# Mutating a minibinder against a PIN domain protein

The target is a PIN domain-containing protein from Coriobacteriia, or possibly one domain of it. Its binding site combines helices and loops, with hydrophobic side chains lying among charged ones.

Target sequence: MAQVKLLLDTNVVIDYLNEREPHYKKARLLMIGGRVGEFELWISSSQATDLVYILSNGGRANEIDVVMEQLRGLRTFVNVCAAGEREVDLMLAASRRDPEDYLLYEITLALRADALITRNQHDFPQGLVPVMDCDEFFRWMRDAHGLDYDEVEL

The starting minibinder, 78 residues long: MSREEMIERMRSFADFIIQAQNRPRDVSLEEVEEQVREARELVEEMERAGDVDPRLLRIAKGLLEILEEIRREKEAAQ

Predicted structure:
Amino acid sequence: MAQVKLLLDTNVVIDYLNEREPHYKKARLLMIGGRVGEFELWISSSQATDLVYILSNGGRANEIDVVMEQLRGLRTFVNVCAAGEREVDLMLAASRRDPEDYLLYEITLALRADALITRNQHDFPQGLVPVMDCDEFFRWMRDAHGLDYDEVEL
Amino acid sequence: MSREEMIERMRSFADFIIQAQNRPRDVSLEEVEEQVREARELVEEMERAGDVDPRLLRIAKGLLEILEEIRREKEAAQ
Repeated sequence: MAQVKLLLDTNVVIDYLNEREPHYKKARLLMIGGRVGEFELWISSSQATDLVYILSNGGRANEIDVVMEQLRGLRTFVNVCAAGEREVDLMLAASRRDPEDYLLYEITLALRADALITRNQHDFPQGLVPVMDCDEFFRWMRDAHGLDYDEVEL
Repeated sequence: MSREEMIERMRSFADFIIQAQNRPRDVSLEEVEEQVREARELVEEMERAGDVDPRLLRIAKGLLEILEEIRREKEAAQ
């Protein structure tokens, strides 16, 4: 069975790295699952500078080195895909209220990911790829694939 | 060993791995070597038991492999 391929929204990554409750426990389980090879995890290149900015509390110079170290660690098991010209043009043509979310949705499609993982699943387009939070993802894995990761709770 | 004890030990390894990833300067090679040894012991205990959930064993082996990778990276940095 091929690994489930997931694109991660910026907030899911931040929930993990900053241990933000109540979302941390499931984000942690997702990330550990990715690191041990149960899931194939991705972010888009379009998210890179946002991650640096947010994790460094607005770009504080004394926090940048620690943030870069954290992101290098993340990169040992989280893949990066390119945000392409086509996805940008689709975002520009759609004129949606939240263009960043729409761009990420289109990148998820271009990557042929199995799902987009986000806490704001209701703000995304529906129908072409599942968009779900971590809890919904683990329920989906149980229901669709018979794999119950909630019992492990690493 | 009970299922809960296995998971608790695995969670301890996951905690350590997260620390080593996020704050590598706070983790010594000696601490990593200890974690590798303990993770190897857990996998061996699970294999000897013979009745452990195969998914749980697979994940425990994955944690061991990650700890071994961290050890190799620490050794190379020295």

All structures and outcomes here are computed predictions, and none has been confirmed by experiment. Each step makes a binder mutation in the best design so far.

## Step 1: I59H

Problem: What does I59H do in helix 3?

Solution: It gives a far poorer predicted binder and is dropped. I59 rests against target E38, whereas the variant cannot be placed reliably on the target. Histidine's polar ring may fit badly where a branched hydrocarbon sat.

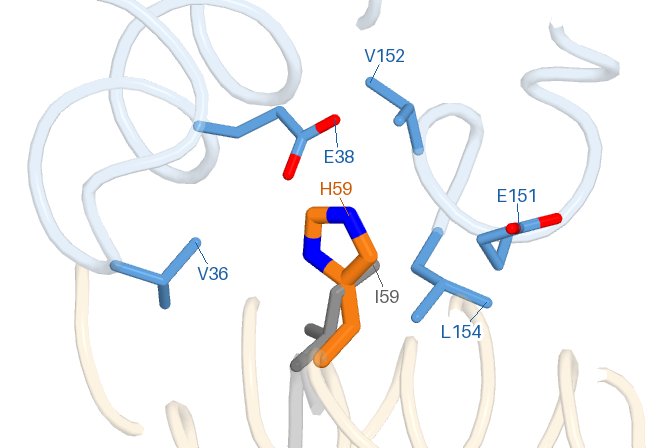
I59H, with the old side chain gray, the new one orange, and target V36, E38, E151, V152 and L154 blue. Here and below, any dashes link polar atoms that lie close in one sampled model; the text counts only contacts that most of the models share.

## Step 2: R25K

Problem: How does the loop mutation R25K fare?

Solution: Predicted binding is essentially unchanged, so R25 stays. Arginine forms a salt bridge with target E69, while the shorter lysine finds no lasting partner. That bridge apparently contributes little.

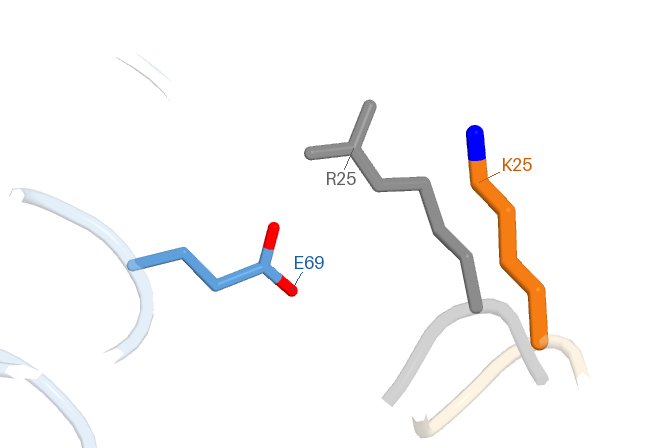
R25K beside target E69.

## Step 3: G62M

Problem: What comes of adding a side chain to helix 3 with G62M?

Solution: The result is a comparable predicted binder, and G62 remains. Glycine only grazes target V36, while methionine packs against it. Elsewhere, binder R11 gains packing with target L154 and binder R23 pairs with target E19, but binder R55 loses its salt bridge to target E151. These changes may offset one another.

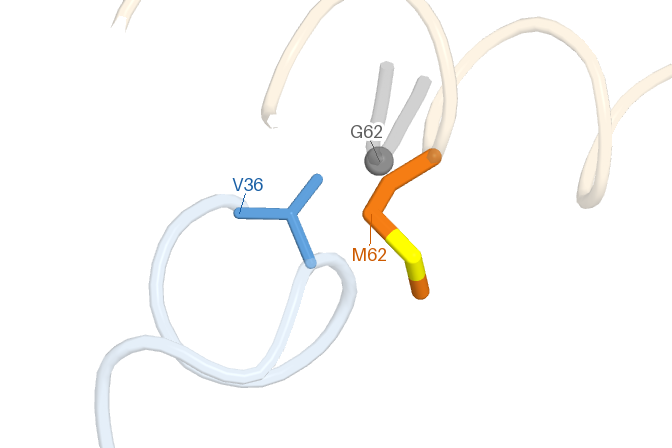
G62M beside target V36.

## Step 4: L63R

Problem: How does the design respond to L63R in helix 3?

Solution: It becomes a much poorer predicted binder, so L63 is retained. Leucine lies against target V36, and with arginine no dependable binding arrangement emerges. A likely cause is the cost of burying a charge against a hydrophobic surface.

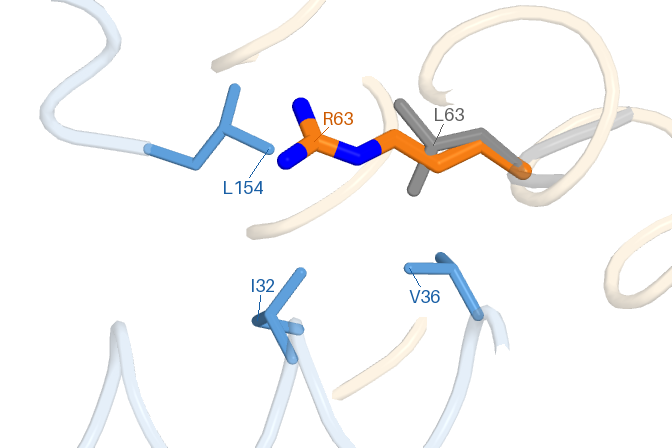
L63R overlaid on the earlier design's pose, with target I32, V36 and L154.

## Step 5: L56K

Problem: What is the effect of L56K, earlier in the same helix?

Solution: Predicted binding holds level, and the mutation is not kept. Leucine's packing against target V152 gives way to a glancing contact between lysine and target E151. Binder I59 now reaches V152, which may compensate.

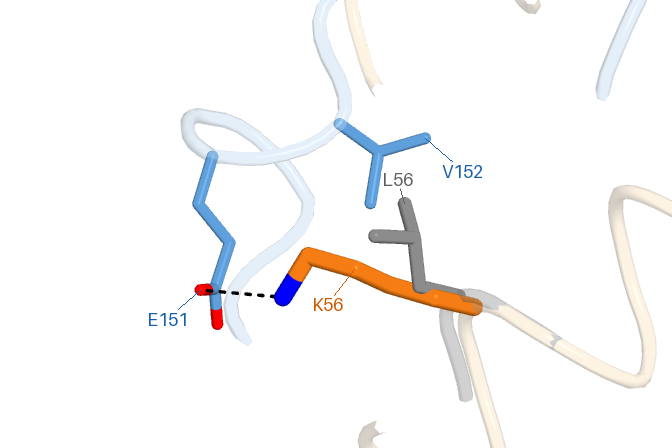
L56K with target E151 and V152.

## Step 6: D15Y

Problem: What happens with D15Y in helix 1?

Solution: A far poorer predicted binder results, and D15 stays. Aspartate forms a salt bridge with target R28, but the tyrosine variant has no trustworthy placement. Either the lost charge or the added bulk could be responsible.

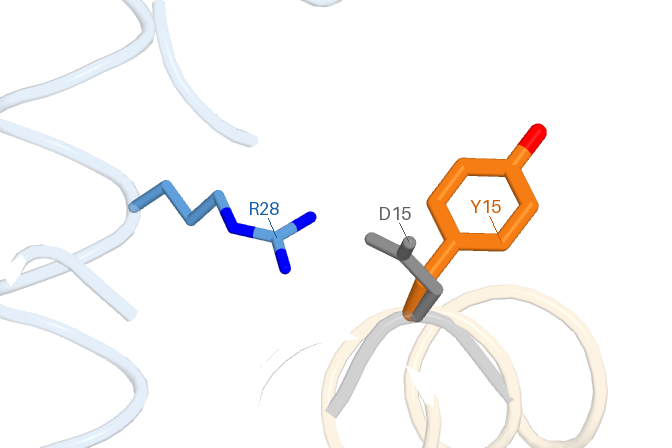
D15Y overlaid on the earlier design's pose, with target R28.

## Step 7: Q21D

Problem: How does Q21D, further along helix 1, compare?

Solution: It is a far better predicted binder and becomes the best design so far. Glutamine hydrogen-bonds to target R35 and packs against target G73 and F77. Aspartate trades these contacts for a salt bridge with R35, suggesting that matching the arginine's charge is worth more than the packing.

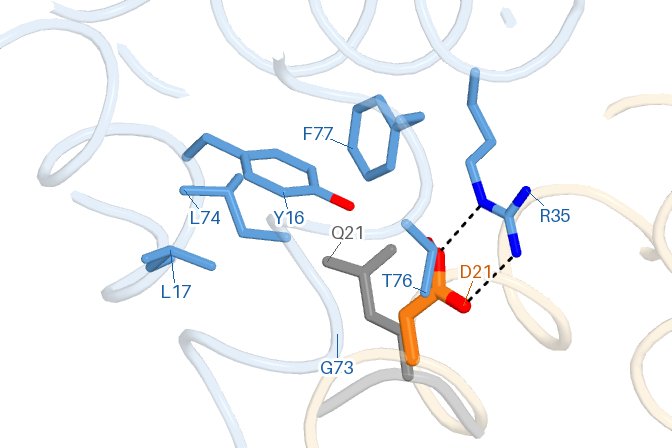
Q21D among target residues including R35, G73 and F77.

## Step 8: N22K

Problem: With D21 in place, what does the neighbouring mutation N22K do?

Solution: It makes a similar predicted binder and is set aside. Asparagine only brushes target Y16, L17 and Q70. Lysine packs against L17, hydrogen-bonds to its backbone and forms a salt bridge with target E19. The contacts do not explain why this brings no gain.

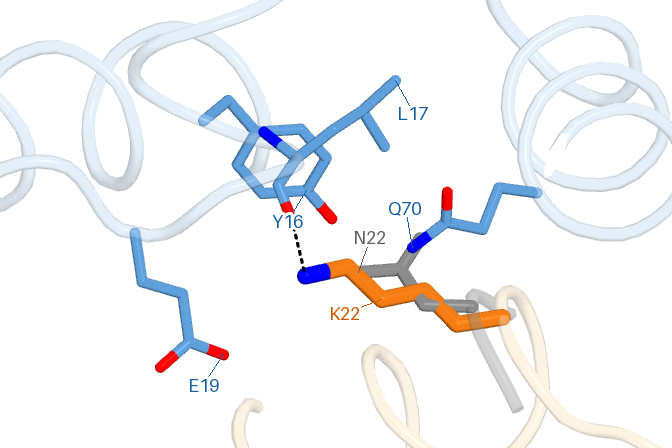
N22K with target Y16, L17, E19 and Q70.

## Step 9: R58P

Problem: What follows from R58P in helix 3?

Solution: The variant is a poorer predicted binder, so R58 remains. Arginine's salt bridge to target E38 disappears, and proline makes no stable contact. Packing is also lost between binder R55 and target Y149, and between binder I59 and target E38. Proline lacks a backbone amide hydrogen and may distort the helix, shifting these neighbours.

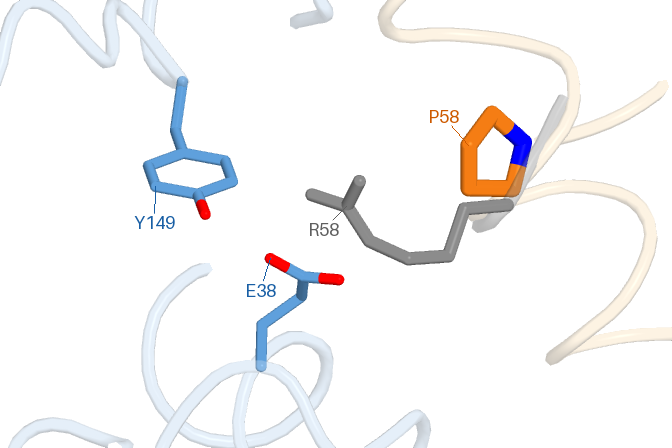
R58P with target E38 and Y149.

## Step 10: R3K

Problem: How does R3K, near the start of helix 1, turn out?

Solution: Predicted binding is about the same, and R3 stays. Both side chains form a salt bridge with target E151, so either positive group seems to serve.

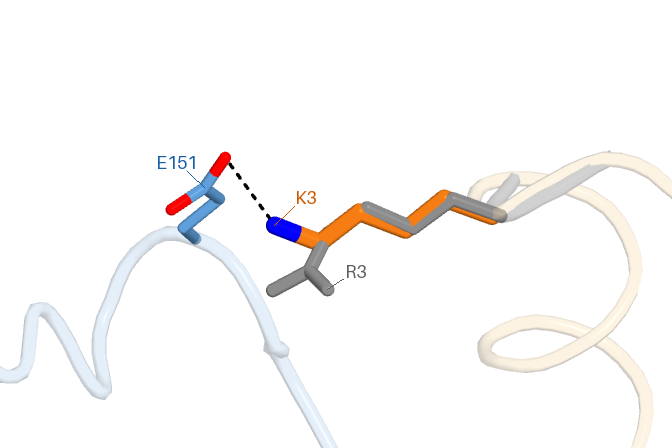
R3K beside target E151.

## Step 11: D21N

Problem: What does exchanging an acid for its amide, D21N, do in helix 1?

Solution: It yields a much poorer predicted binder, and D21 is kept. The salt bridge with target R35 is replaced by a hydrogen bond to the backbone of target G73, and binder R55 loses its packing against target Y149. Asparagine is close to aspartate in size, yet falls short as glutamine does, which points to negative charge as the deciding feature.

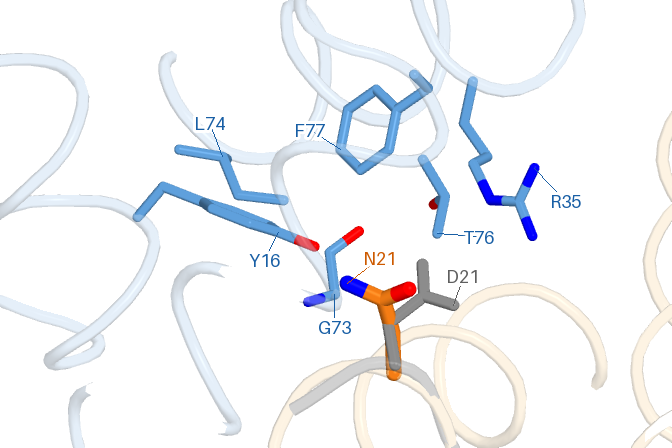
D21N among target residues including R35, G73 and F77.

## Step 12: L56I

Problem: Where does L56I in helix 3 leave the design?

Solution: It is an equivalent predicted binder, so L56 stays. Leucine touches target V152, while isoleucine, branched nearer the backbone, holds no consistent contact. Together with L56K, this suggests that leucine's packing here is dispensable.

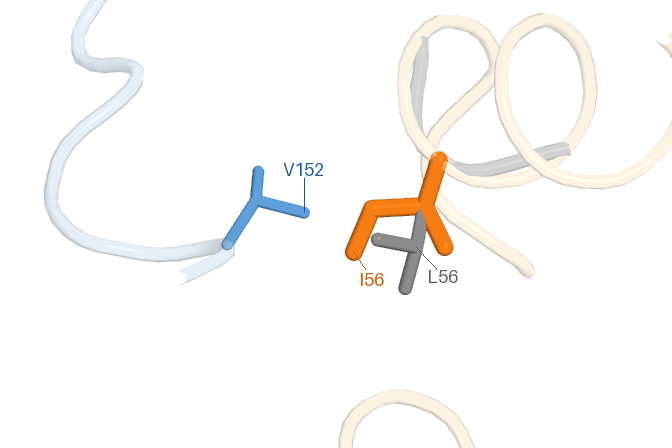
L56I beside target V152.

## Step 13: R11F

Problem: What is the result of R11F in helix 1?

Solution: This is a poorer predicted binder and is discarded. Arginine hydrogen-bonds to the backbone of target E153, whereas phenylalanine packs against target R28, V152 and L154. Meanwhile binder M10, R55 and L56 lose their packing with target L154, Y149 and V152, respectively. The ring cannot replace the hydrogen bond and may unsettle the end of the target chain.

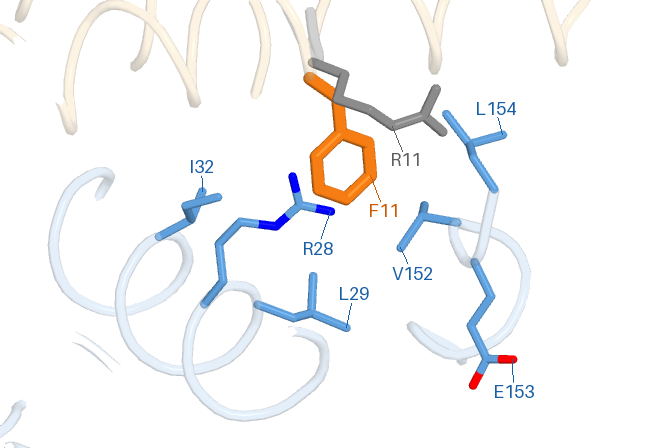
R11F with target residues including R28, V152, E153 and L154.

## Step 14: N22H

Problem: How does N22H, at the end of helix 1, perform?

Solution: A poorer predicted binder emerges, so N22 remains. In place of asparagine's light contacts, histidine packs against target Y16, L17 and E19. It hydrogen-bonds to the Y16 backbone, to E19 and, through its own backbone, to target Q70. Binder R23 gains a salt bridge with E19, but binder A14 loses its packing against target I32. Since lysine is tolerated, the rigid ring may be nudging helix 1 out of position.

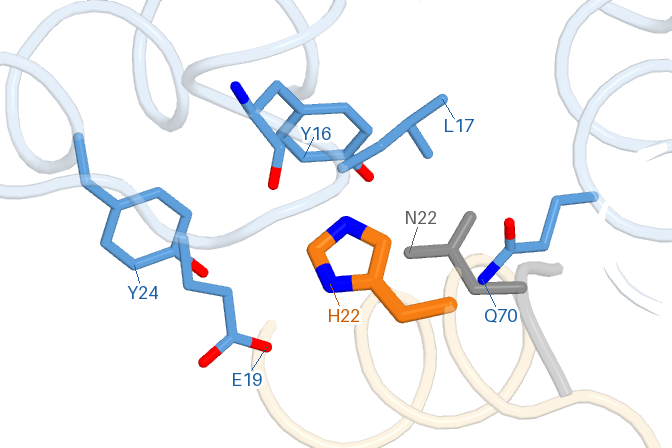
N22H with target Y16, L17, E19, Y24 and Q70.

## Step 15: I66D

Problem: What does I66D in helix 3 bring?

Solution: Predicted binding hardly moves, and I66 is retained. Isoleucine lies against target R35 and V36. Aspartate gives up V36 but keeps the R35 packing and adds a salt bridge to it. Binder I17 also meets R35, while binder M10 leaves target L154. With binder D21 already paired to R35, another acid may add little.

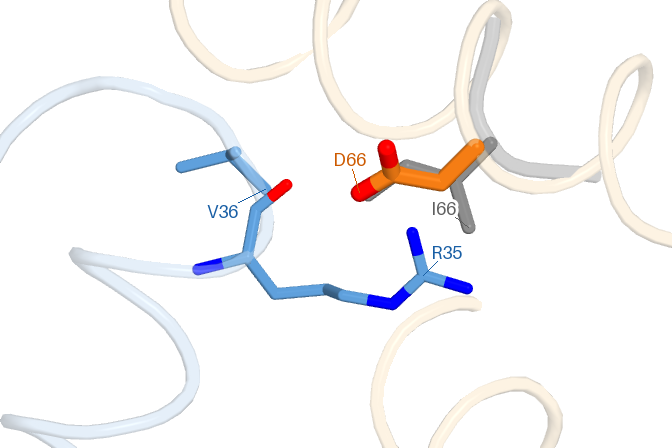
I66D with target R35 and V36.

## Step 16: R55M

Problem: How does R55M in helix 3 fare?

Solution: It is a better predicted binder and is carried forward. Arginine hydrogen-bonds to the backbone of target D148 and packs against D148 and Y149. Methionine loses the hydrogen bond but extends the packing to target L147. A flexible, nonpolar side chain plausibly suits the leucine and tyrosine of this patch.

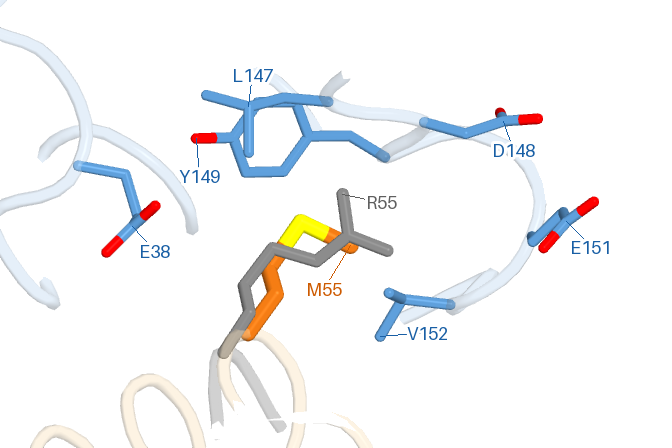
R55M with target residues including L147, D148 and Y149.

## What this target wants from a binder

The best design overall is Q21D+R55M, a far better predicted binder than the start, with a confidently modelled interface.

Final sequence: MSREEMIERMRSFADFIIQADNRPRDVSLEEVEEQVREARELVEEMERAGDVDPMLLRIAKGLLEILEEIRREKEAAQ

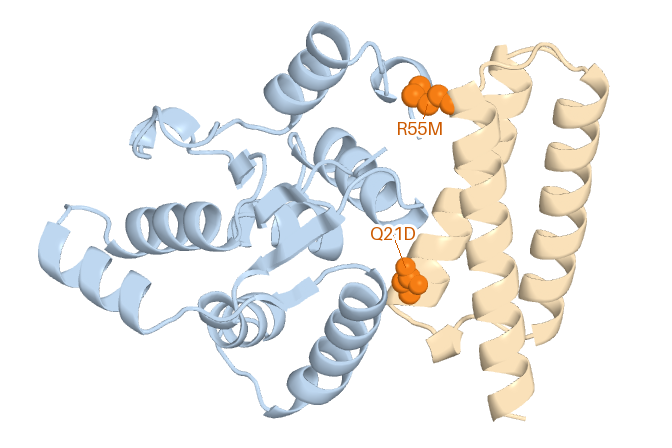
The whole final complex, with the target pale blue, the binder pale orange and the Q21D+R55M side chains as orange spheres.

The predictions most clearly favor a negative charge at binder position 21, facing target R35. They also prefer methionine to arginine at position 55, against target L147 to Y149.

Several original binder residues appear to carry the interface too, though each is judged from a single replacement. On helix 1, these are the hydrogen-bond donor R11, at the backbone of target E153, and the acidic D15, opposite target R28. On helix 3, they are the basic R58 and aliphatic I59 at target E38, and the hydrophobic L63 at target V36. Binder A14 and I18 cover target I32 but are untested.

Binder positions 3, 25, 56, 62 and 66 tolerate the mutations tried, without predicted gain. The predictions disfavor neutral amides at 21, proline at 58, arginine at 63, and the aromatic rings tried at 11, 15, 22 and 59. Extra contacts alone do not reliably make a better predicted binder.